# Changes to a nanobody directed at a Shewanella phage tail assembly protein

The target is a phage tail assembly protein from an unclassified Shewanella.

Target sequence: MSKNTVITLVNPIKRGDTEIKEITLTKPTAGHLRGLKTANVVELDFDSHKKLVPRLTDLTEAEFLSLDVEDVLTIQTEVAGFFVASKLSQLA

Starting nanobody, numbered sequentially: DVQLVESGGGLVQPGGSLRLSCAASESNSRFYAMAWYRQGPGEQRELVAVIIANGRTFYADSVKGRFTISRDNAKNMVYLLMSNLRPEDTAVYYCNRFLGGPWGQGTQVTVSS

Backbone model:
């Protein structure tokens, strides 16, 4: 629970007969970052987030790509925030 | 090709305040995450505060409640307002993008009675 963030979509997307209205975003671990550069994630590099977000949520890449732009940006911002917070806690 | 000019440092008494400024090129000031770092005598450079493009801010525990980072994208400026300064805040302060380089010259802050 404390490791996850729930994001409510402004523009829900369809999954079969249901809608995805909320995204549960898992706190990233080193395994989730395989093949990715942290600097790119923090700067919201789209290709990096396209690979990372499906590892942190139950969204597929196709579902991520179907999100409205403002919802994509919200998700990307929350993902980047994990890395900033983690870096600062290491300095305590 | 990134130029960062820190200013606003000086000598201040404990409990005092300073506002640091960072002038960056347009390309650098628009990075999603901008940060202030500091390096005390004989120490490694440490992250102090971060501001990301949506306005969220993050702080090291040692400065929470005392320091405020802000940015003005129209002026390509990042600021660090430091309040209730303590001797342990004495350091050279640098701004940069989060996890970035190269580094500018920094601005010296000395907190001493």
């Amino acid at each position: 629970m404390s490791k996850n963030t729930v994001i409510t979509l402004v523009n829900p997307i369809k999954r079969g007969d249901t809608e995805i209205k909320e995204i549960t975003l898992t706190k990233p671990t080193a395994g989730h970052l395989r093949g990715l550069k942290t600097a790119n994630v923090v700067e919201l590099d789209f290709d990096s987030h396209k690979k990372l977000v499906p590892r942190l949520t139950d969204l597929t890449e196709a579902e991520f790509l179907s999100l409205d732009v403002e919802d994509v940006l919200t998700i990307q911002t929350e993902v980047a925030g994990f890395f900033v917070a983690s870096k600062l806690s290491q300095l305590a | 090709d990134v130029q960062l000019v820190e200013s606003g440092g000086g000598l201040v008494q404990p409990g005092g305040s300073l506002r640091l400024s960072c002038a960056a090129s347009e390309s650098n000031s628009r990075f999603y995450a901008m940060a202030w770092y500091r390096q005390g005598p004989g120490e490694q450079r440490e992250l102090v505060a971060v501001i990301i493009a949506n306005g969220r801010t993050f702080y090291a525990d040692s400065v929470k409640g005392r320091f405020t980072i802000s940015r003005d994208n129209a002026k390509n400026m990042v600021y660090l307002l430091m309040s209730n300064l303590r001797p342990e805040d004495t350091a050279v302060y640098y701004c940069n993008r989060f996890l970035g380089g190269p580094w500018g010259q920094g601005t010296q802050v000395t907190v001493s009675s």

Every structure and every effect on binding described here comes from computation, not from experiment.

Design 1. When p.Ile52Ala, p.Phe58Pro and p.Phe98Trp are modeled together, the complex is destabilized relative to the parent, here the starting nanobody. No reliable pose emerges. In the parent, Phe58 of CDR2 covers target Gly81, Val84, Ala85 and Leu88, while Phe98 of CDR3 meets target Val42, Val84 and Lys87. Ile52 only grazes target Thr77. Altering both aromatic residues may disrupt the packing around target Val84.

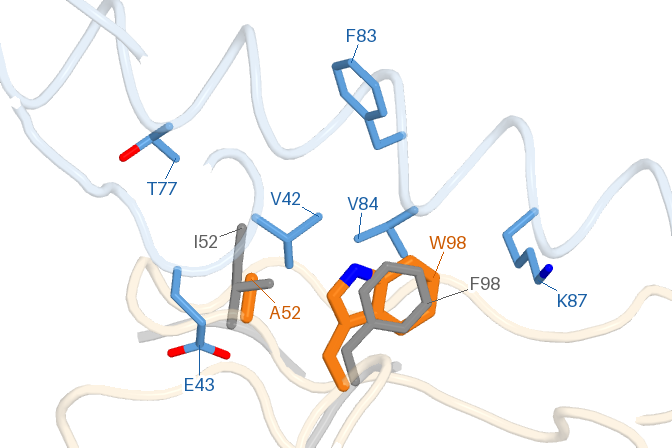
The changes p.Phe98Trp and p.Ile52Ala, laid onto the parent's pose near target Val42, Thr77, Val84 and Lys87, with old side chains gray, new ones orange and target residues blue. Dashes in these pictures mark polar contacts in a single prediction; some don't hold up in repeat predictions, and the text doesn't count them.

Design 2. The variant with p.Tyr32Ala and p.Asn54Leu is predicted to bind far better than the parent. In CDR1, Ala32 keeps the tyrosine's contacts with target Glu43 and Leu44, and the backbones of Ala32 and Ala33 now hydrogen-bond to that glutamate. The smaller side chain probably lets the loop approach more closely. In CDR2, Leu54 retains target Thr77 and adds a nonpolar contact with target Leu73. Both changes are carried forward.

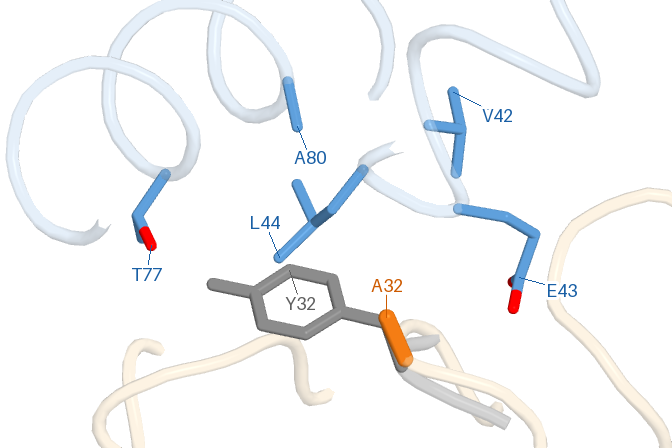
The change p.Tyr32Ala beside target Val42, Glu43 and Leu44.

Design 3. With p.Phe31His and p.Ala32Met, the nanobody is expected to associate much less readily than the parent. His31 gives up the phenylalanine's packing on target Glu43. Met32 only brushes that glutamate, losing the backbone hydrogen bond and the contact with target Leu44. The longer side chain may hold CDR1 away, and a new salt bridge from binder Arg97 to target Glu43 does not compensate.

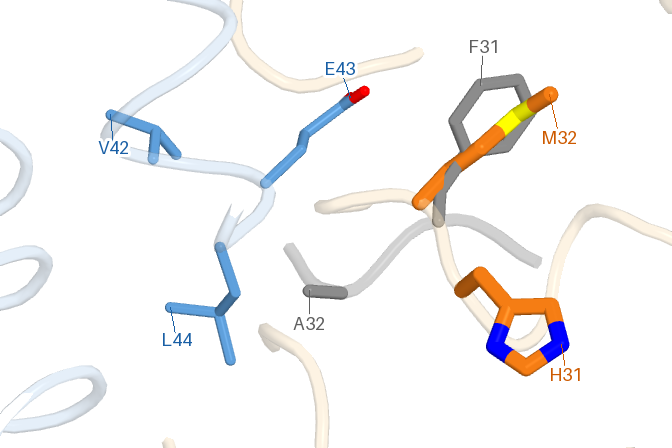
The changes p.Ala32Met and p.Phe31His near target Val42, Glu43 and Leu44.

Design 4. In simulations, the variant with p.Ala33Arg, p.Ile52Pro and p.Tyr59His is predicted to bind far less favorably than the parent. Its placement is uncertain. The parent's Ala33 backbone bonds to target Glu43, Ile52 rests on target Thr77, and Tyr59 scarcely reaches target Leu88. A long, charged arginine may fit poorly, or proline may distort the start of CDR2, but these effects cannot be separated.

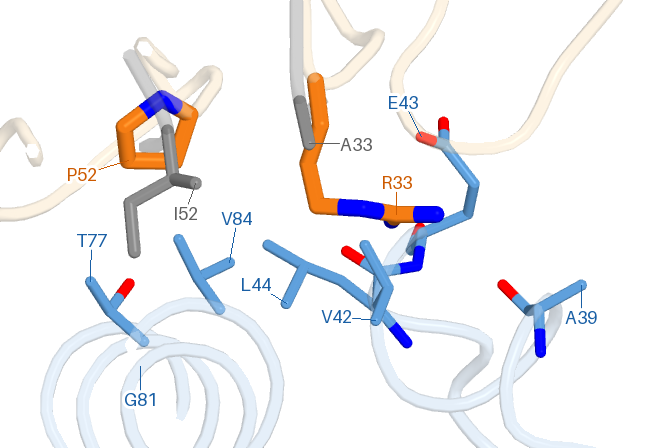
The changes p.Ala33Arg and p.Ile52Pro, laid onto the parent's pose near target Glu43, Thr77 and Val84.

Design 5. Given p.Phe31Ile, p.Ala32Lys and p.Ala53Pro, predicted binding drops. Ile31 makes only slight contact with target Glu43. Lys32 packs against this glutamate but forms no salt bridge, and it loses the backbone hydrogen bond and target Leu44. Pro53 lies against target Glu43 and Leu44 instead of Thr77, from which binder Ile52 and Leu54 also withdraw. An opposite charge alone evidently does not guarantee an ion pair.

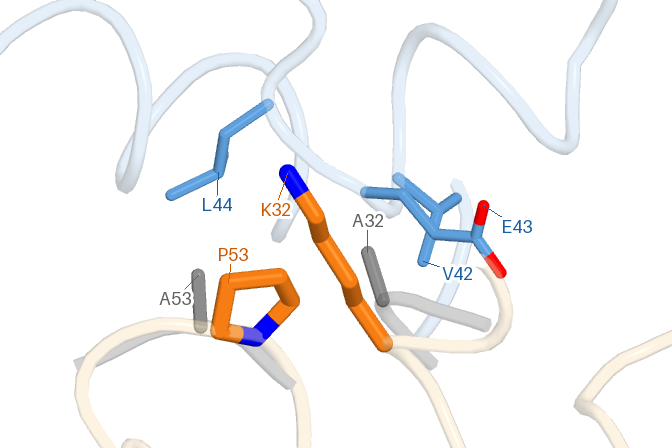
The changes p.Ala53Pro and p.Ala32Lys near target Val42, Glu43 and Leu44, with the parent laid onto the new pose.

Design 6. Computationally, the nanobody carrying p.Phe31His and p.Ile52His compares very unfavorably with the parent. It finds no dependable pose. Both changes put a polar ring in place of a hydrophobic side chain, one that packed on target Glu43 and the other on target Thr77. Histidine may be a poor substitute for this packing.

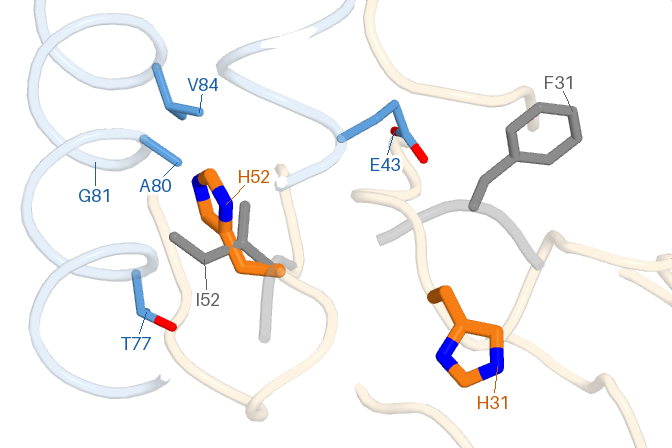
The changes p.Ile52His and p.Phe31His, laid onto the parent's pose near target Glu43, Thr77 and Ala80.

Design 7. Modeling p.Val50Phe with p.Ile52Asn greatly destabilizes the complex. The binding geometry is again unresolved. In the parent, Val50 of CDR2 sits against target Val84, and Ile52 against target Thr77. Phenylalanine may be too bulky for the first site, and asparagine too polar for the second.

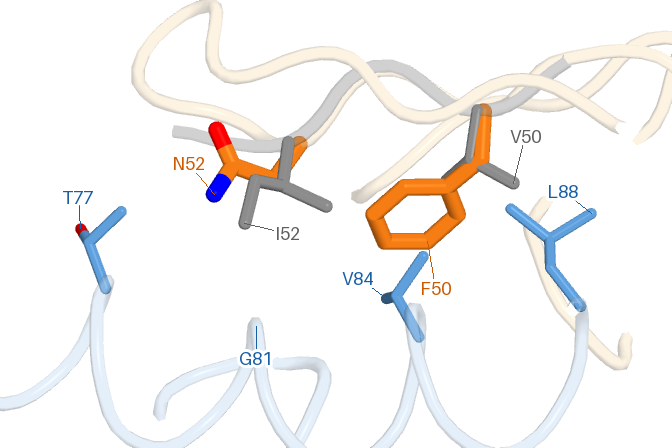
The changes p.Ile52Asn and p.Val50Phe, laid onto the parent's pose near target Thr77, Gly81 and Val84.

Design 8. The variant with p.Ala32Tyr, p.Ala33His and p.Arg56Ser is judged far worse than the parent in predicted binding. No trustworthy pose is obtained. Two rings replace the alanines whose backbones bond to target Glu43, and serine cannot keep the salt bridge from CDR2 to target Glu78. Crowding and loss of charge may both contribute.

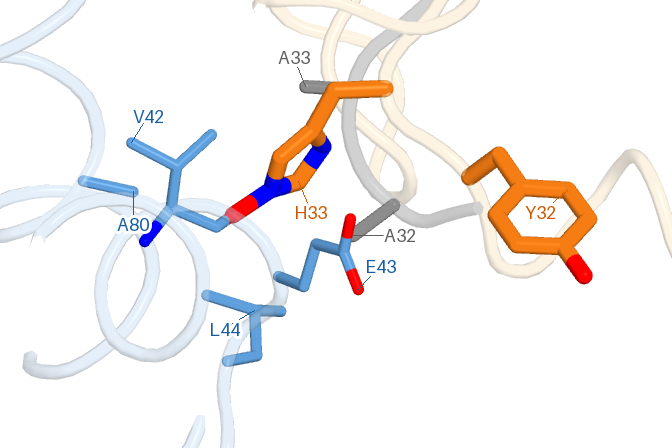
The changes p.Ala33His and p.Ala32Tyr near target Val42, Glu43, Leu44 and Ala80.

Design 9. With p.Arg56Lys and p.Phe58Met, the nanobody is expected to associate more readily than the parent. Lys56 preserves the salt bridge to target Glu78 and also packs on target Thr77. Met58 lets go of target Leu88 but keeps Gly81, Val84 and Ala85, a helical surface that its flexible chain may follow well. Binder Ile52 gains target Ala80, and Leu54 moves from target Thr77 to Thr74, although the Ala33 hydrogen bond is lost. The pair is carried forward.

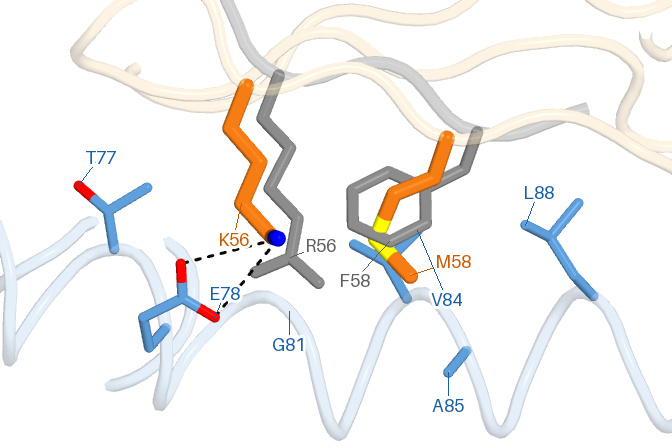
The changes p.Phe58Met and p.Arg56Lys along target Thr77, Glu78, Gly81, Val84 and Ala85.

Design 10. The variant with p.Arg30Ser and p.Ala53Pro is computed to bind far less favorably than the parent. Ser30 loses the arginine's marginal contact with target Glu43. Pro53 settles on target Leu44, which alanine only grazed. However, binder Ala32 loses both that leucine and its hydrogen bond to target Glu43, and Ile52 leaves target Ala80. The local gain appears to cost more in neighboring contacts.

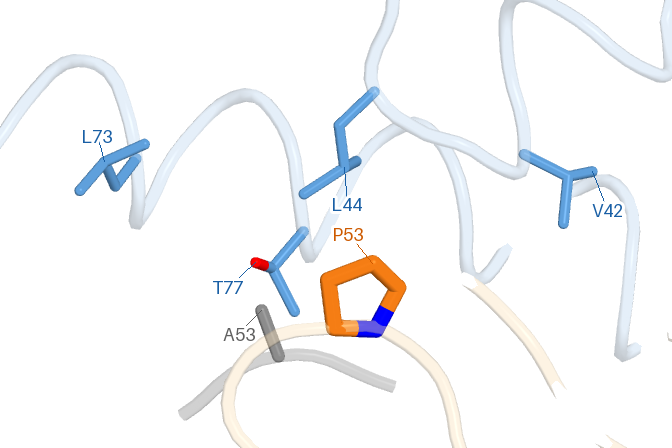
The change p.Ala53Pro near target Val42, Leu44, Leu73 and Thr77.

Design 11. Predicted binding falls sharply with p.Ser29Arg, p.Arg30Tyr and p.Phe98Ile. Neither new CDR1 residue makes a lasting contact with the target. Ile98 still meets target Val42, Val84 and Lys87, but it misses target Phe83. Loss of this aromatic contact is a plausible cause, although effects on CDR1 cannot be excluded.

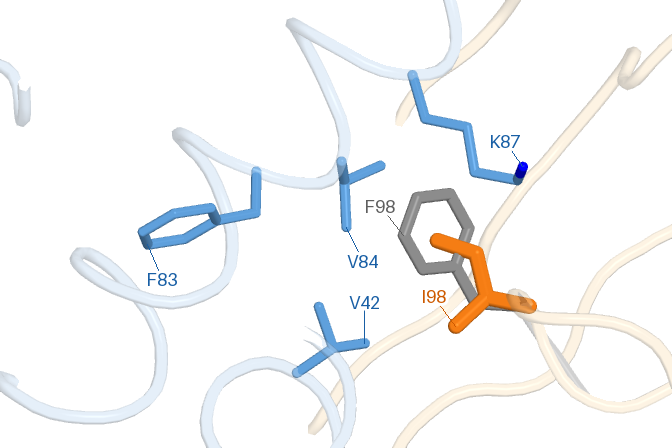
The change p.Phe98Ile among target Val42, Phe83, Val84 and Lys87.

Design 12. The nanobody carrying p.Phe31Gly, p.Ala32Leu and p.Lys56Arg is computed to bind much less well than the parent. Arg56 makes the same contacts as lysine, so suspicion falls on CDR1. Gly31 hardly reaches target Glu43, and Leu32 loses the backbone hydrogen bond and target Leu44, as methionine and lysine did. Binder Ile52 also separates from target Thr77 and Ala80.

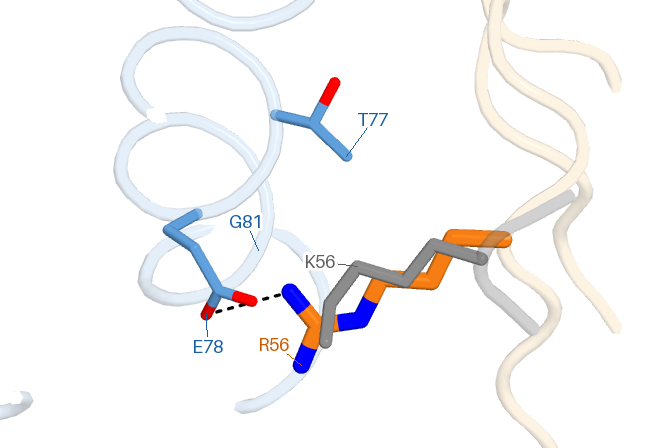
The change p.Lys56Arg beside target Thr77, Glu78 and Gly81.

Design 13. When p.Ile52Leu and p.Ala53Pro are modeled, the complex is strongly destabilized. Isoleucine touched target Thr77, Ala80 and Val84, whereas Leu52 keeps only Ala80. Pro53 packs on target Leu44, but binder Ala32 loses its hold on target Glu43 and Leu44. Even with a salt bridge from binder Arg97 to target Glu43, the two loops seem less well seated.

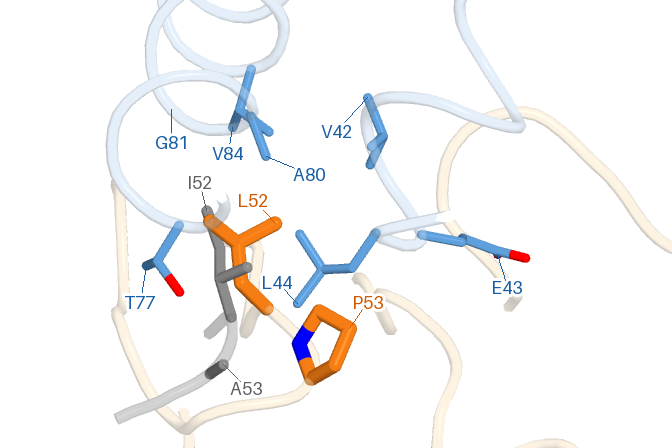
The changes p.Ile52Leu and p.Ala53Pro near target Leu44, Thr77, Ala80 and Val84.

Design 14. The variant with p.Met58Trp and p.Phe98Ile is predicted to be a far worse binder than the parent. Its pose is undetermined. The rigid tryptophan may not fit where methionine lay across target Gly81, Val84 and Ala85. Isoleucine also removes the ring that reached target Phe83.

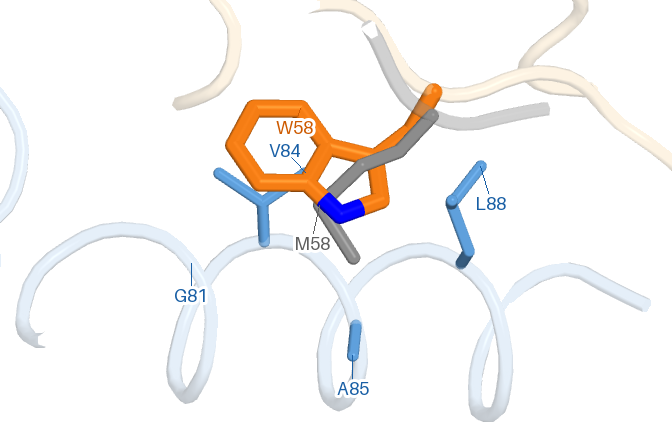
The change p.Met58Trp beside target Gly81, Val84, Ala85 and Leu88.

Design 15. With p.Ala33Leu, p.Ile52Leu and p.Ala53Pro, the nanobody is predicted to associate more readily than the parent. Ala33 only skimmed target Val42 and Glu43, whereas Leu33 packs on target Ala80. Leu52 meets target Thr77 and Ala80, and Pro53 meets target Leu44 and Leu73. Binder Ala32 loses its hydrogen bond to target Glu43, which now pairs with binder Arg97. Only p.Ala33Leu distinguishes this design from design 13, so it accounts for the reversal, perhaps by filling space that lets CDR2 seat properly. All three changes are carried forward.

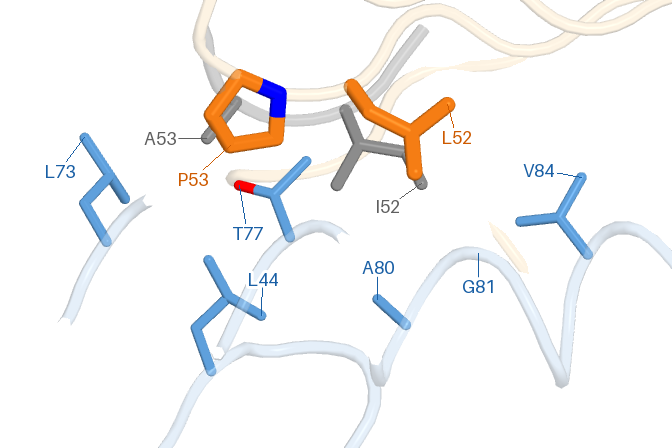
The changes p.Ile52Leu and p.Ala53Pro near target Leu44, Leu73, Thr77 and Ala80.

Design 16. In simulations, the variant with p.Lys56Glu and p.Leu99Asp is predicted to bind less favorably than the parent. Glu56 replaces a salt bridge with a like charge near target Glu78, which probably repels it. In CDR3, Leu99 packed on target Val42 and Lys87, but Asp99 only brushes the lysine despite its complementary charge. Binder Leu52 also loses target Ala80, and Pro53 loses target Leu73.

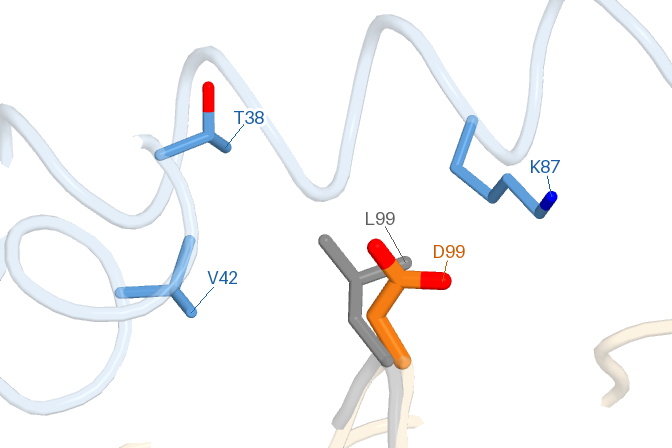
The change p.Leu99Asp near target Thr38, Val42 and Lys87.

Design 15 is the best overall, with a confidently modeled interface and far better predicted binding than the starting nanobody. It carries p.Tyr32Ala, p.Ala33Leu, p.Ile52Leu, p.Ala53Pro, p.Asn54Leu, p.Arg56Lys and p.Phe58Met.

Final sequence: DVQLVESGGGLVQPGGSLRLSCAASESNSRFALMAWYRQGPGEQRELVAVILPLGKTMYADSVKGRFTISRDNAKNMVYLLMSNLRPEDTAVYYCNRFLGGPWGQGTQVTVSS

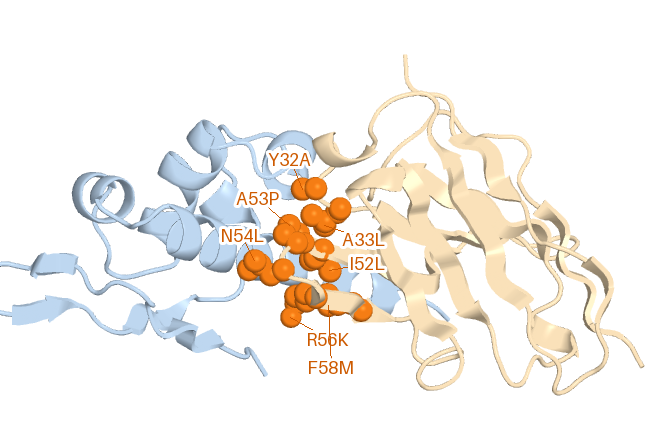
The whole final complex, with the target pale blue, the nanobody pale orange and the side chains that differ from the start as orange spheres.

For this target, the predictions favor moderately sized nonpolar side chains along the helical surface from Leu73 to Leu88. Binder Leu33 and Leu52 share target Ala80, Pro53 and Leu54 share target Leu73, and Val50 and Met58 share target Val84. Binder Phe98 reaches target Phe83 and joins Leu99 against target Val42 and Lys87, while framework Glu46 and Leu47 cover target Lys87, Leu88 and Leu91. Positive charges suit the target's acidic residues, with binder Lys56 facing Glu78 and Arg97 facing Glu43. Binder position 32, beside target Leu44, appears to need a small side chain.

The predictions disfavor larger residues at binder position 32, polar ones at 52, bulky rings at 50, tryptophan at 58, acids at 56 or 99, and replacement of Phe31 or Phe98. These cautions are inferences, since every design combines several changes. Neighboring positions are best considered together: Leu52 and Pro53 are favored here only when Leu33 accompanies them.